User: The target is a DUF3006 domain-containing protein from Clostridiaceae.

Target sequence: MKVLIDRFEGDYAVCERENREIINIEKYKIPKEAKEGDVLIIENDRIIIDKEETEKRKKEIEALTDDIWE

Starting minibinder: GEEHLSSSSMRLFLVADEENGLFRLIAERNGEIRVATVSLEFLESEGSEDVREVVEQAIEAARSGSNNGYYRIPARMLEPLLKVVKKAKAQ

A model of the two together, with the target as the first chain:
Amino acid sequence: MKVLIDRFEGDYAVCERENREIINIEKYKIPKEAKEGDVLIIENDRIIIDKEETEKRKKEIEALTDDIWE
Amino acid sequence: GEEHLSSSSMRLFLVADEENGLFRLIAERNGEIRVATVSLEFLESEGSEDVREVVEQAIEAARSGSNNGYYRIPARMLEPLLKVVKKAKAQ
């Protein structure tokens, strides 16, 4: 299962599935380096950062914002 | 390189100016502020239903004064919203 980290609130990461379902994950279960905008893979009892999808998403956002600023 | 990727440190907000029919897209990263101004009409006419929901939430934040009128754009909406903003700036 993949989720997108939307934000951190207290001891939780507020994450969102592709179907827009909100999933709150306790911060201690998530890699320490995880940040807002990272994509996580949840498999059984392991949670890891999907580095490829996270990087792809970052590059798409950067491309969209490279020429819009005043 | 790739270390300096900081999407989690860059936050995007919308600030609605309903009286002038404008939205300001505001990016903050490491103390740097950038602004892009887009018309409300353009976002409503060219945006998907999801984008229009974000627009409505930004207007409500401005009306209520929540977070000084700054509406934080949910991570899932960054790409859809930015596509419309980029389209607006290309005209």

All structures and binding outcomes here are predicted, not measured.

The first variant mutates binder Leu5 to Trp, Asp50 to Gln and Arg72 to Phe. Leu5 makes no stable contact, while Asp50 and Arg72 form salt bridges with target Arg20 and Asp6. Is that positive, negative or null for affinity?

Model: Negative, by prediction, so the starting design remains the incumbent. Trp5 only grazes target Glu62, and both bridges vanish, which together may explain the drop.

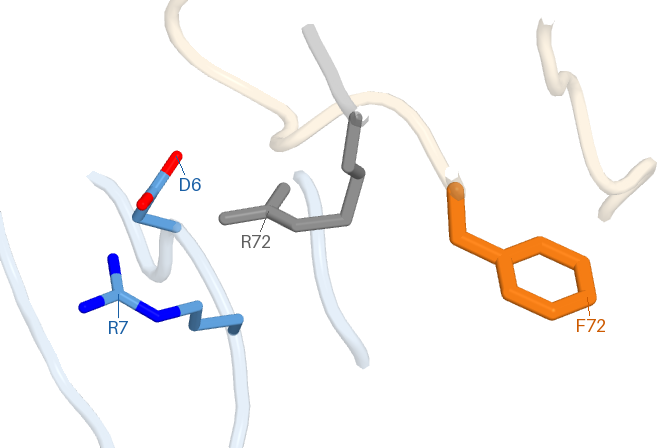
Arg72 to Phe near target Asp6 and Arg7, with the old side chain gray, the new orange and target residues blue. Only one of the repeated predictions is pictured each time, with dashes for its possible hydrogen bonds; the text counts only contacts that most of the models share.

User: Binder Val85 grazes target Ile68. True or false: Val85 to Leu weakens binding.

Model: True, predicted binding weakens. Leu85 holds no contact, and binder Lys86 and Lys89 lose contacts with target Ile68 and Glu70, respectively. Leucine may fit poorly, but the cause is unclear.

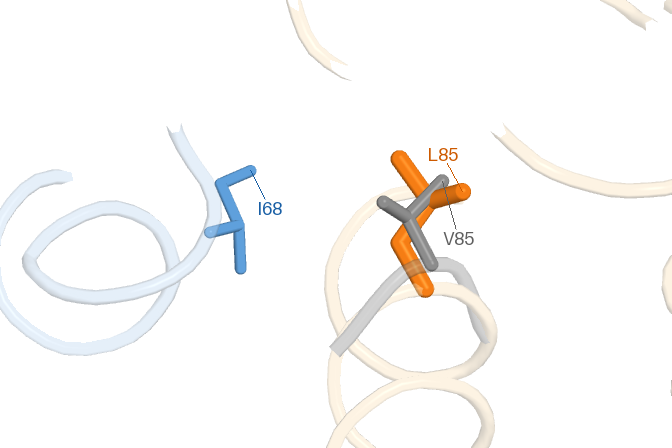
Val85 to Leu near target Ile68.

User: Suppose Ser8 to His and Arg72 to His are introduced. Ser8 brushes target Lys35 and Glu36, and Arg72 touches target Asp6 and Arg7. What happens?

Model: Little change is predicted. His72 loses those contacts, but binder Ala75 and Arg76 gain hydrogen bonds to target Asp6, perhaps compensating.

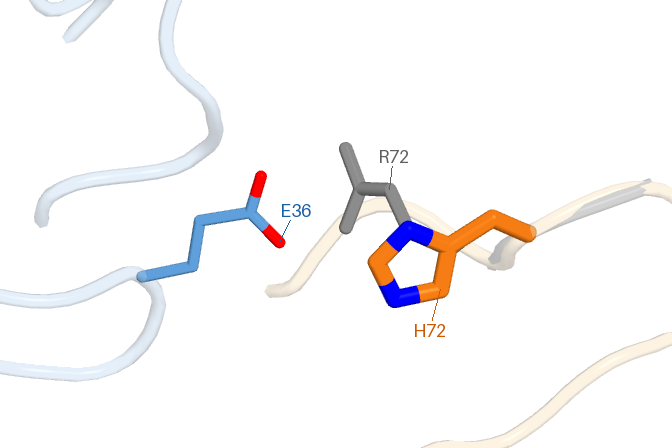
Arg72 to His near target Glu36, with the old binder overlaid on the new pose.

User: Are Ser7 to Asp, Ala27 to His and Thr37 to His likely to strengthen binding? The originals respectively graze target Lys58, rest on Trp69 and hydrogen-bond to Glu70.

Model: No, the prediction is neutral. Asp7 sits free and both histidines keep the old partners, suggesting these strand positions have room to spare.

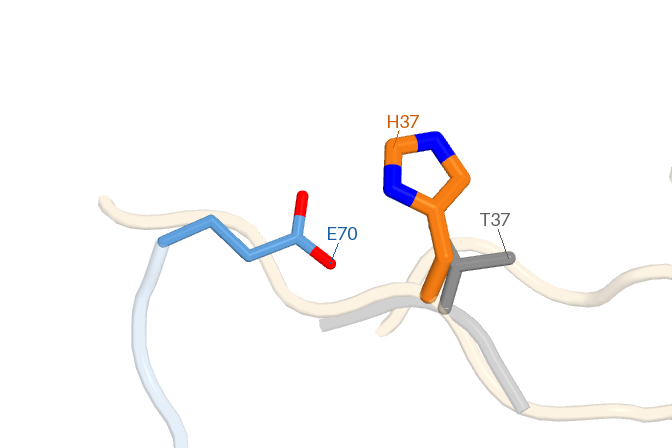
Thr37 to His beside target Glu70.

User: Rate Leu5 to Arg, at a loop position without lasting target contact.

Model: Null for predicted affinity, probably because arginine finds no partner either.

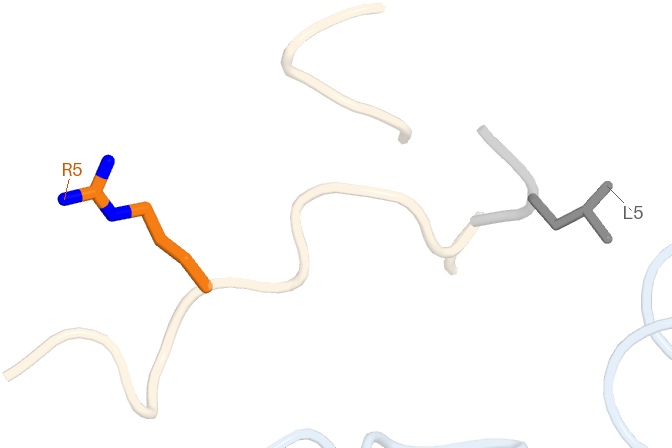
Leu5 to Arg, with the old binder overlaid on the new pose and no target residue nearby.

User: True or false: Asp50 to Gln, Arg76 to Tyr and Lys86 to Tyr weaken binding. Asp50 pairs with target Arg20, Arg76 with target Glu16, and Lys86 with target Asp66 and Asp67.

Model: True, modelled binding is far weaker. The tyrosines lie against target Glu16 and Leu64, but all those salt bridges disappear. Neutral rings seem poor substitutes beside these acids, though no mutation is isolated.

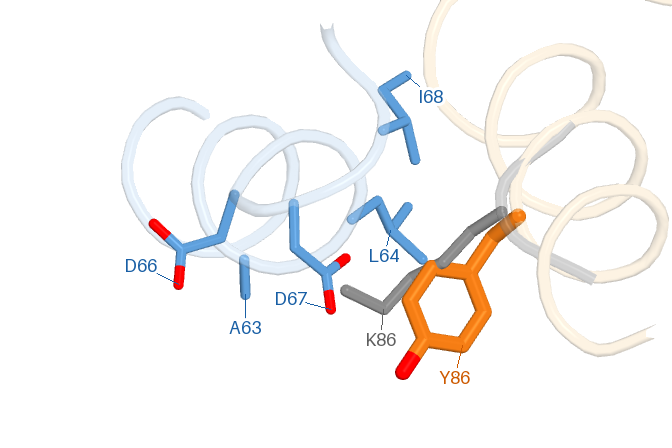
Lys86 to Tyr near target Leu64, Asp66 and Asp67.

User: Suppose the binder takes Ala36 to Tyr, Arg72 to His and Val85 to Trp. Ala36 nestles against target Ile68 and Trp69, Arg72 bridges to target Asp6, and Val85 skims target Ile68.

Model: Binding is expected to weaken. Trp85 meets target Ile68, but the pose shifts, Tyr36 holds no contact, and the bridge and backbone bonds to target Glu70 are lost. Added bulk may displace the binder's third strand.

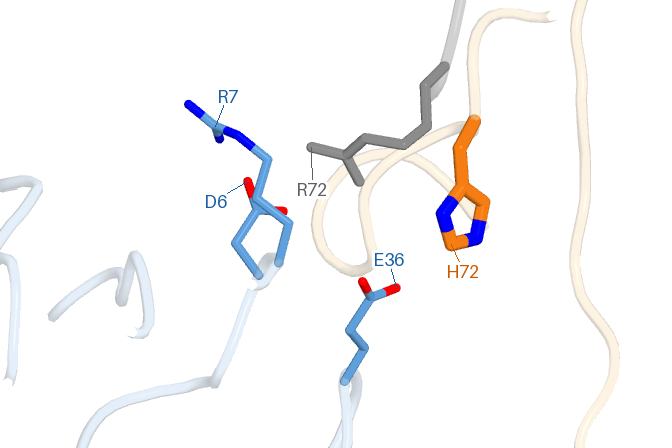
Arg72 to His near target Asp6, Arg7 and Glu36.

User: Are Met10 to Tyr, Val35 to Thr and Gln57 to Lys likely to help? Met10 grazes target Ile61, Val35 hydrogen-bonds to target Glu70, and Gln57 has no partner.

Model: No, they compute as neutral. Tyr10 and Lys57 sit free, and Thr35 keeps the bond, presumably because it runs between backbones.

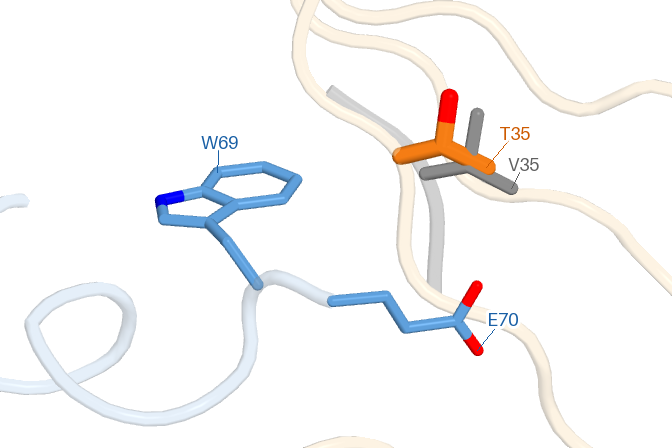
Val35 to Thr beside target Trp69 and Glu70.

User: Rate Leu40 to Arg with Ala75 to Gln. Leu40 is off the interface; Ala75, on the third helix, touches target Leu4 and makes backbone hydrogen bonds with target Asp6 and Arg57.

Model: Positive, by prediction, and this variant becomes the incumbent. Arg40 has no partner, while Gln75 adds packing against target Asp6 and Gly37 and another hydrogen bond to target Arg57. Its longer polar side chain plausibly helps, although the mutations come together.

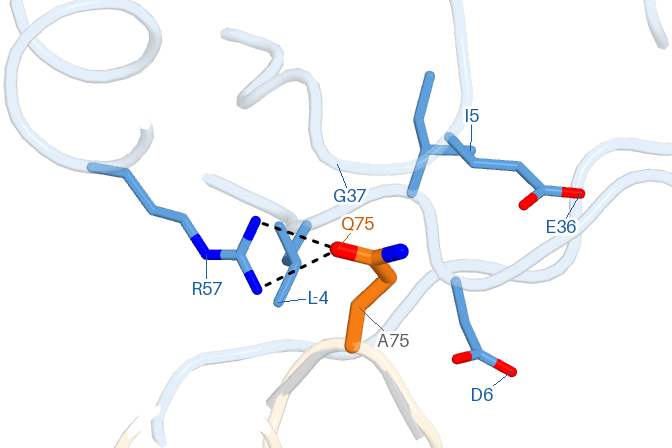
Ala75 to Gln among target Leu4, Asp6, Gly37 and Arg57.

User: Binder Lys86 bridges to target Asp66 and Asp67. True or false: Lys86 to Arg weakens binding.

Model: False, predicted binding barely shifts. Arg86 keeps only the Asp67 bridge but adds a hydrogen bond to target Leu64's backbone, so either positive side chain seems adequate.

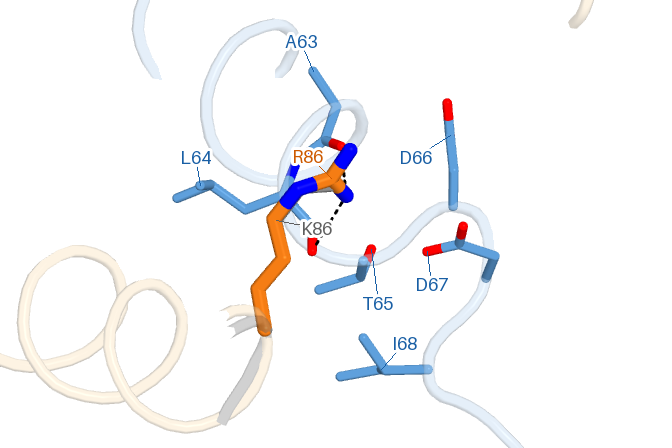
Lys86 to Arg near target Leu64, Asp66 and Asp67.

User: What would Glu53 to Asp, Arg76 to Phe and Leu82 to Val do? Glu53 and Arg76 pair with target Arg20 and Glu16, and Leu82 rests on target Leu64 and Thr65.

Model: Computed binding falls sharply. Phe76 and Val82 still pack, but both salt bridges go, as does binder Gln75's backbone bond to target Arg57. Lost charge pairing is a plausible cause.

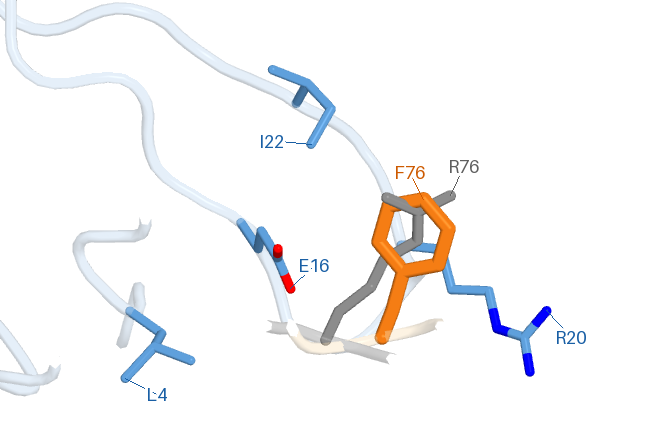
Arg76 to Phe near target Glu16 and Arg20.

User: Is Glu79 to Ile likely to strengthen binding? Glu79 touches target Leu64 and lies near target Glu60.

Model: Yes, predicted binding improves, and the mutation joins the incumbent. Ile79 packs against target Glu60, Ile61 and Leu64, while binder Lys83 gains a bridge to that glutamate. The swap probably relieves repulsion between acids and covers the target helix's hydrophobic face.

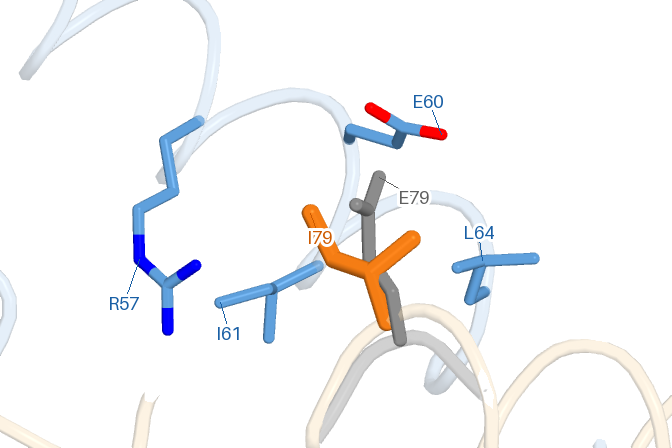
Glu79 to Ile against target Glu60, Ile61 and Leu64.

User: Rate Ser9 to Pro, Arg34 to Glu and Lys83 to Glu. The originals respectively brush target Glu36, lean on Trp69 and bridge to Glu60.

Model: Null, as modelled. Pro9 settles against target Glu36 and Glu34 still meets target Trp69. Glu83 now faces a like charge, so that bridge seems dispensable.

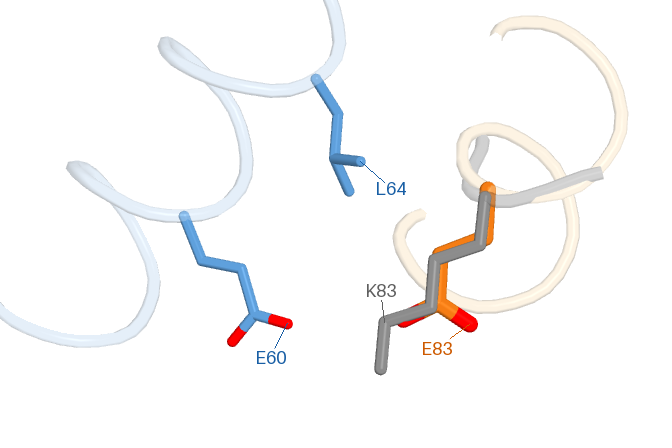
Lys83 to Glu near target Glu60 and Leu64.

User: True or false: Ala27 to Ser, Val51 to Ile and Lys83 to Glu weaken binding. Ala27 touches target Trp69, Val51 has no partner, and Lys83 meets target Glu60 and Leu64.

Model: False, predicted binding holds. The bridge goes again, but Ser27 and Glu83 preserve the packing, which may be enough.

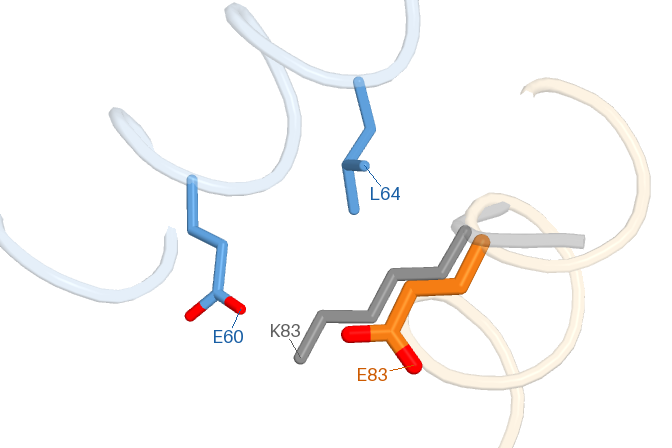
Lys83 to Glu beside target Glu60 and Leu64.

User: Suppose Ala27 to Asn and Lys89 to Leu are introduced. Ala27 contacts target Trp69, while Lys89 touches target Ile68 and bridges to target Glu70.

Model: Little change is expected. Both keep their packing, and the lost bridge apparently contributes little.

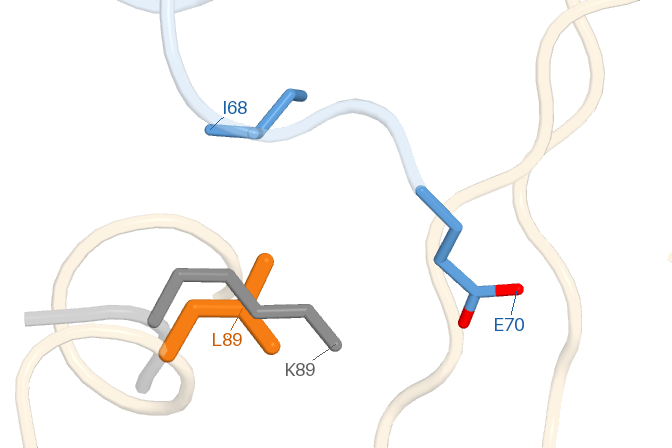
Lys89 to Leu near target Ile68 and Glu70.

User: Are Met10 to Asp, Arg72 to Leu and Leu82 to Phe likely to help? Met10 skims target Ile61, Thr65 and Trp69, Arg72 pairs with target Asp6, and Leu82 touches target Leu64 and Thr65.

Model: No, predicted binding weakens. Phe82 also reaches target Ile61 and Ile68, but Asp10 and Leu72 disengage, which may outweigh the extra packing.

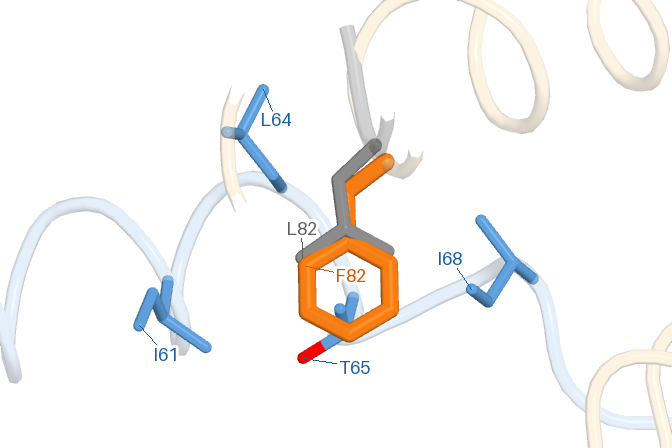
Leu82 to Phe among target Ile61, Leu64, Thr65 and Ile68.

User: Rate Arg34 to Gly, Pro74 to Met and Leu78 to Val. Arg34 leans on target Trp69, Pro74 grazes target Asp6, and Leu78 brushes target Arg57 and Ile61.

Model: Null, by prediction. Val78 meets target Ile61, Gly34 and Met74 make glancing contacts, and binder Val35's backbone bond moves to target Ile68. Gains and losses may cancel.

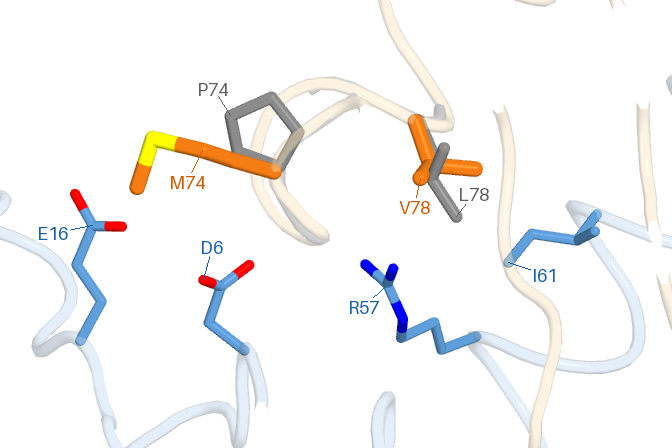
Leu78 to Val and Pro74 to Met near target Asp6, Glu16, Arg57 and Ile61.

User: True or false: Gln75 to Pro weakens binding. Gln75 touches target Leu4 and Gly37 and hydrogen-bonds to target Asp6 and Arg57.

Model: True, and the predicted loss is large. Pro75 gives up target Gly37, the backbone bond to Asp6 and the side-chain bond to Arg57. Proline lacks both a backbone NH and a polar side chain, which probably explains it.

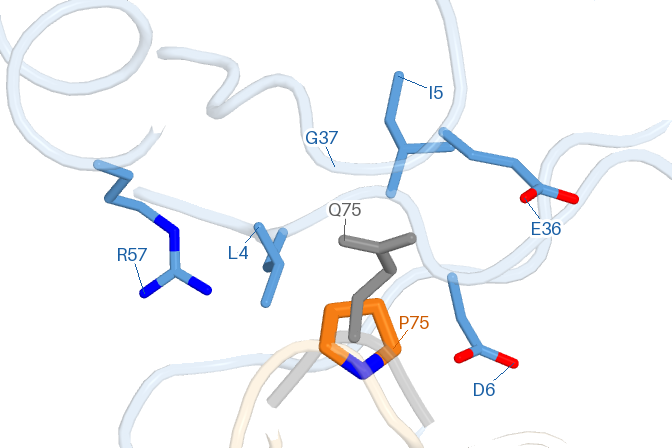
Gln75 to Pro among target Leu4, Asp6, Gly37 and Arg57.

User: What would Ala27 to Ser, Ser66 to Ala and Leu78 to Phe do? Ala27 rests on target Trp69, Ser66 has no partner, and Leu78 lightly touches target Arg57 and Ile61.

Model: Binding is expected to improve, making this the incumbent. Ser27 keeps its contact, Ala66 sits free, and binder Phe78 and Met10 pack against target Ile61. The ring may cover that residue more fully, but it is not tested alone, and similar contacts accompany Val78 without a gain.

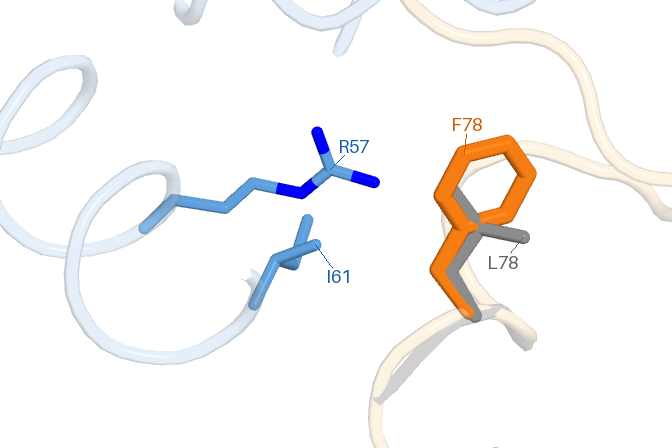
Leu78 to Phe beside target Arg57 and Ile61.

User: Which design is best overall?

Model: This incumbent, predicted to bind far better than the start. It carries Ala27 to Ser, Leu40 to Arg, Ser66 to Ala, Ala75 to Gln, Leu78 to Phe and Glu79 to Ile.

Final sequence: GEEHLSSSSMRLFLVADEENGLFRLISERNGEIRVATVSREFLESEGSEDVREVVEQAIEAARSGANNGYYRIPQRMFIPLLKVVKKAKAQ

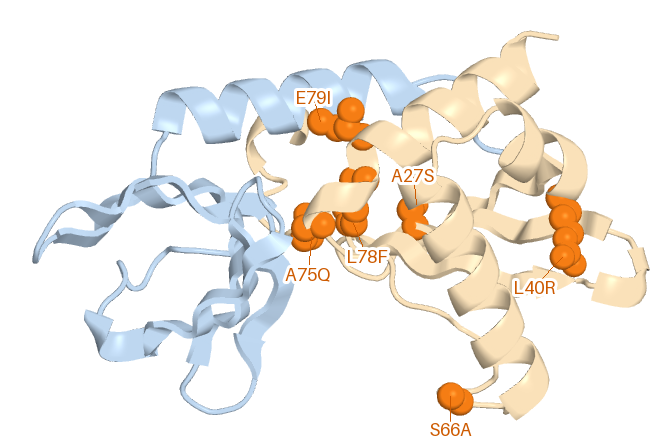
The final complex, with the target pale blue, the binder pale orange and mutated side chains as orange spheres.

User: What does this target want from a binder?

Model: The predictions favor a third helix that lays hydrophobic residues, here Phe78, Ile79 and Leu82, over target Ile61 and Leu64, with the clearest evidence at 79. They favor hydrogen-bonding glutamine at binder position 75, and positive side chains at 76 and 86 facing target Glu16, Asp66 and Asp67. Binder Arg72 seems worth keeping near target Asp6, though one variant tolerates its loss. The binder's strands meet target Trp69 and Glu70 and accept varied side chains at 27, 34, 35 and 37.

The predictions disfavor proline at binder position 75, glutamate at 79 and leucine at 85. Less certainly, because the evidence comes from combined mutations, they disfavor aromatic rings at 36, 76 and 86, and losing the acid at 50 that faces target Arg20.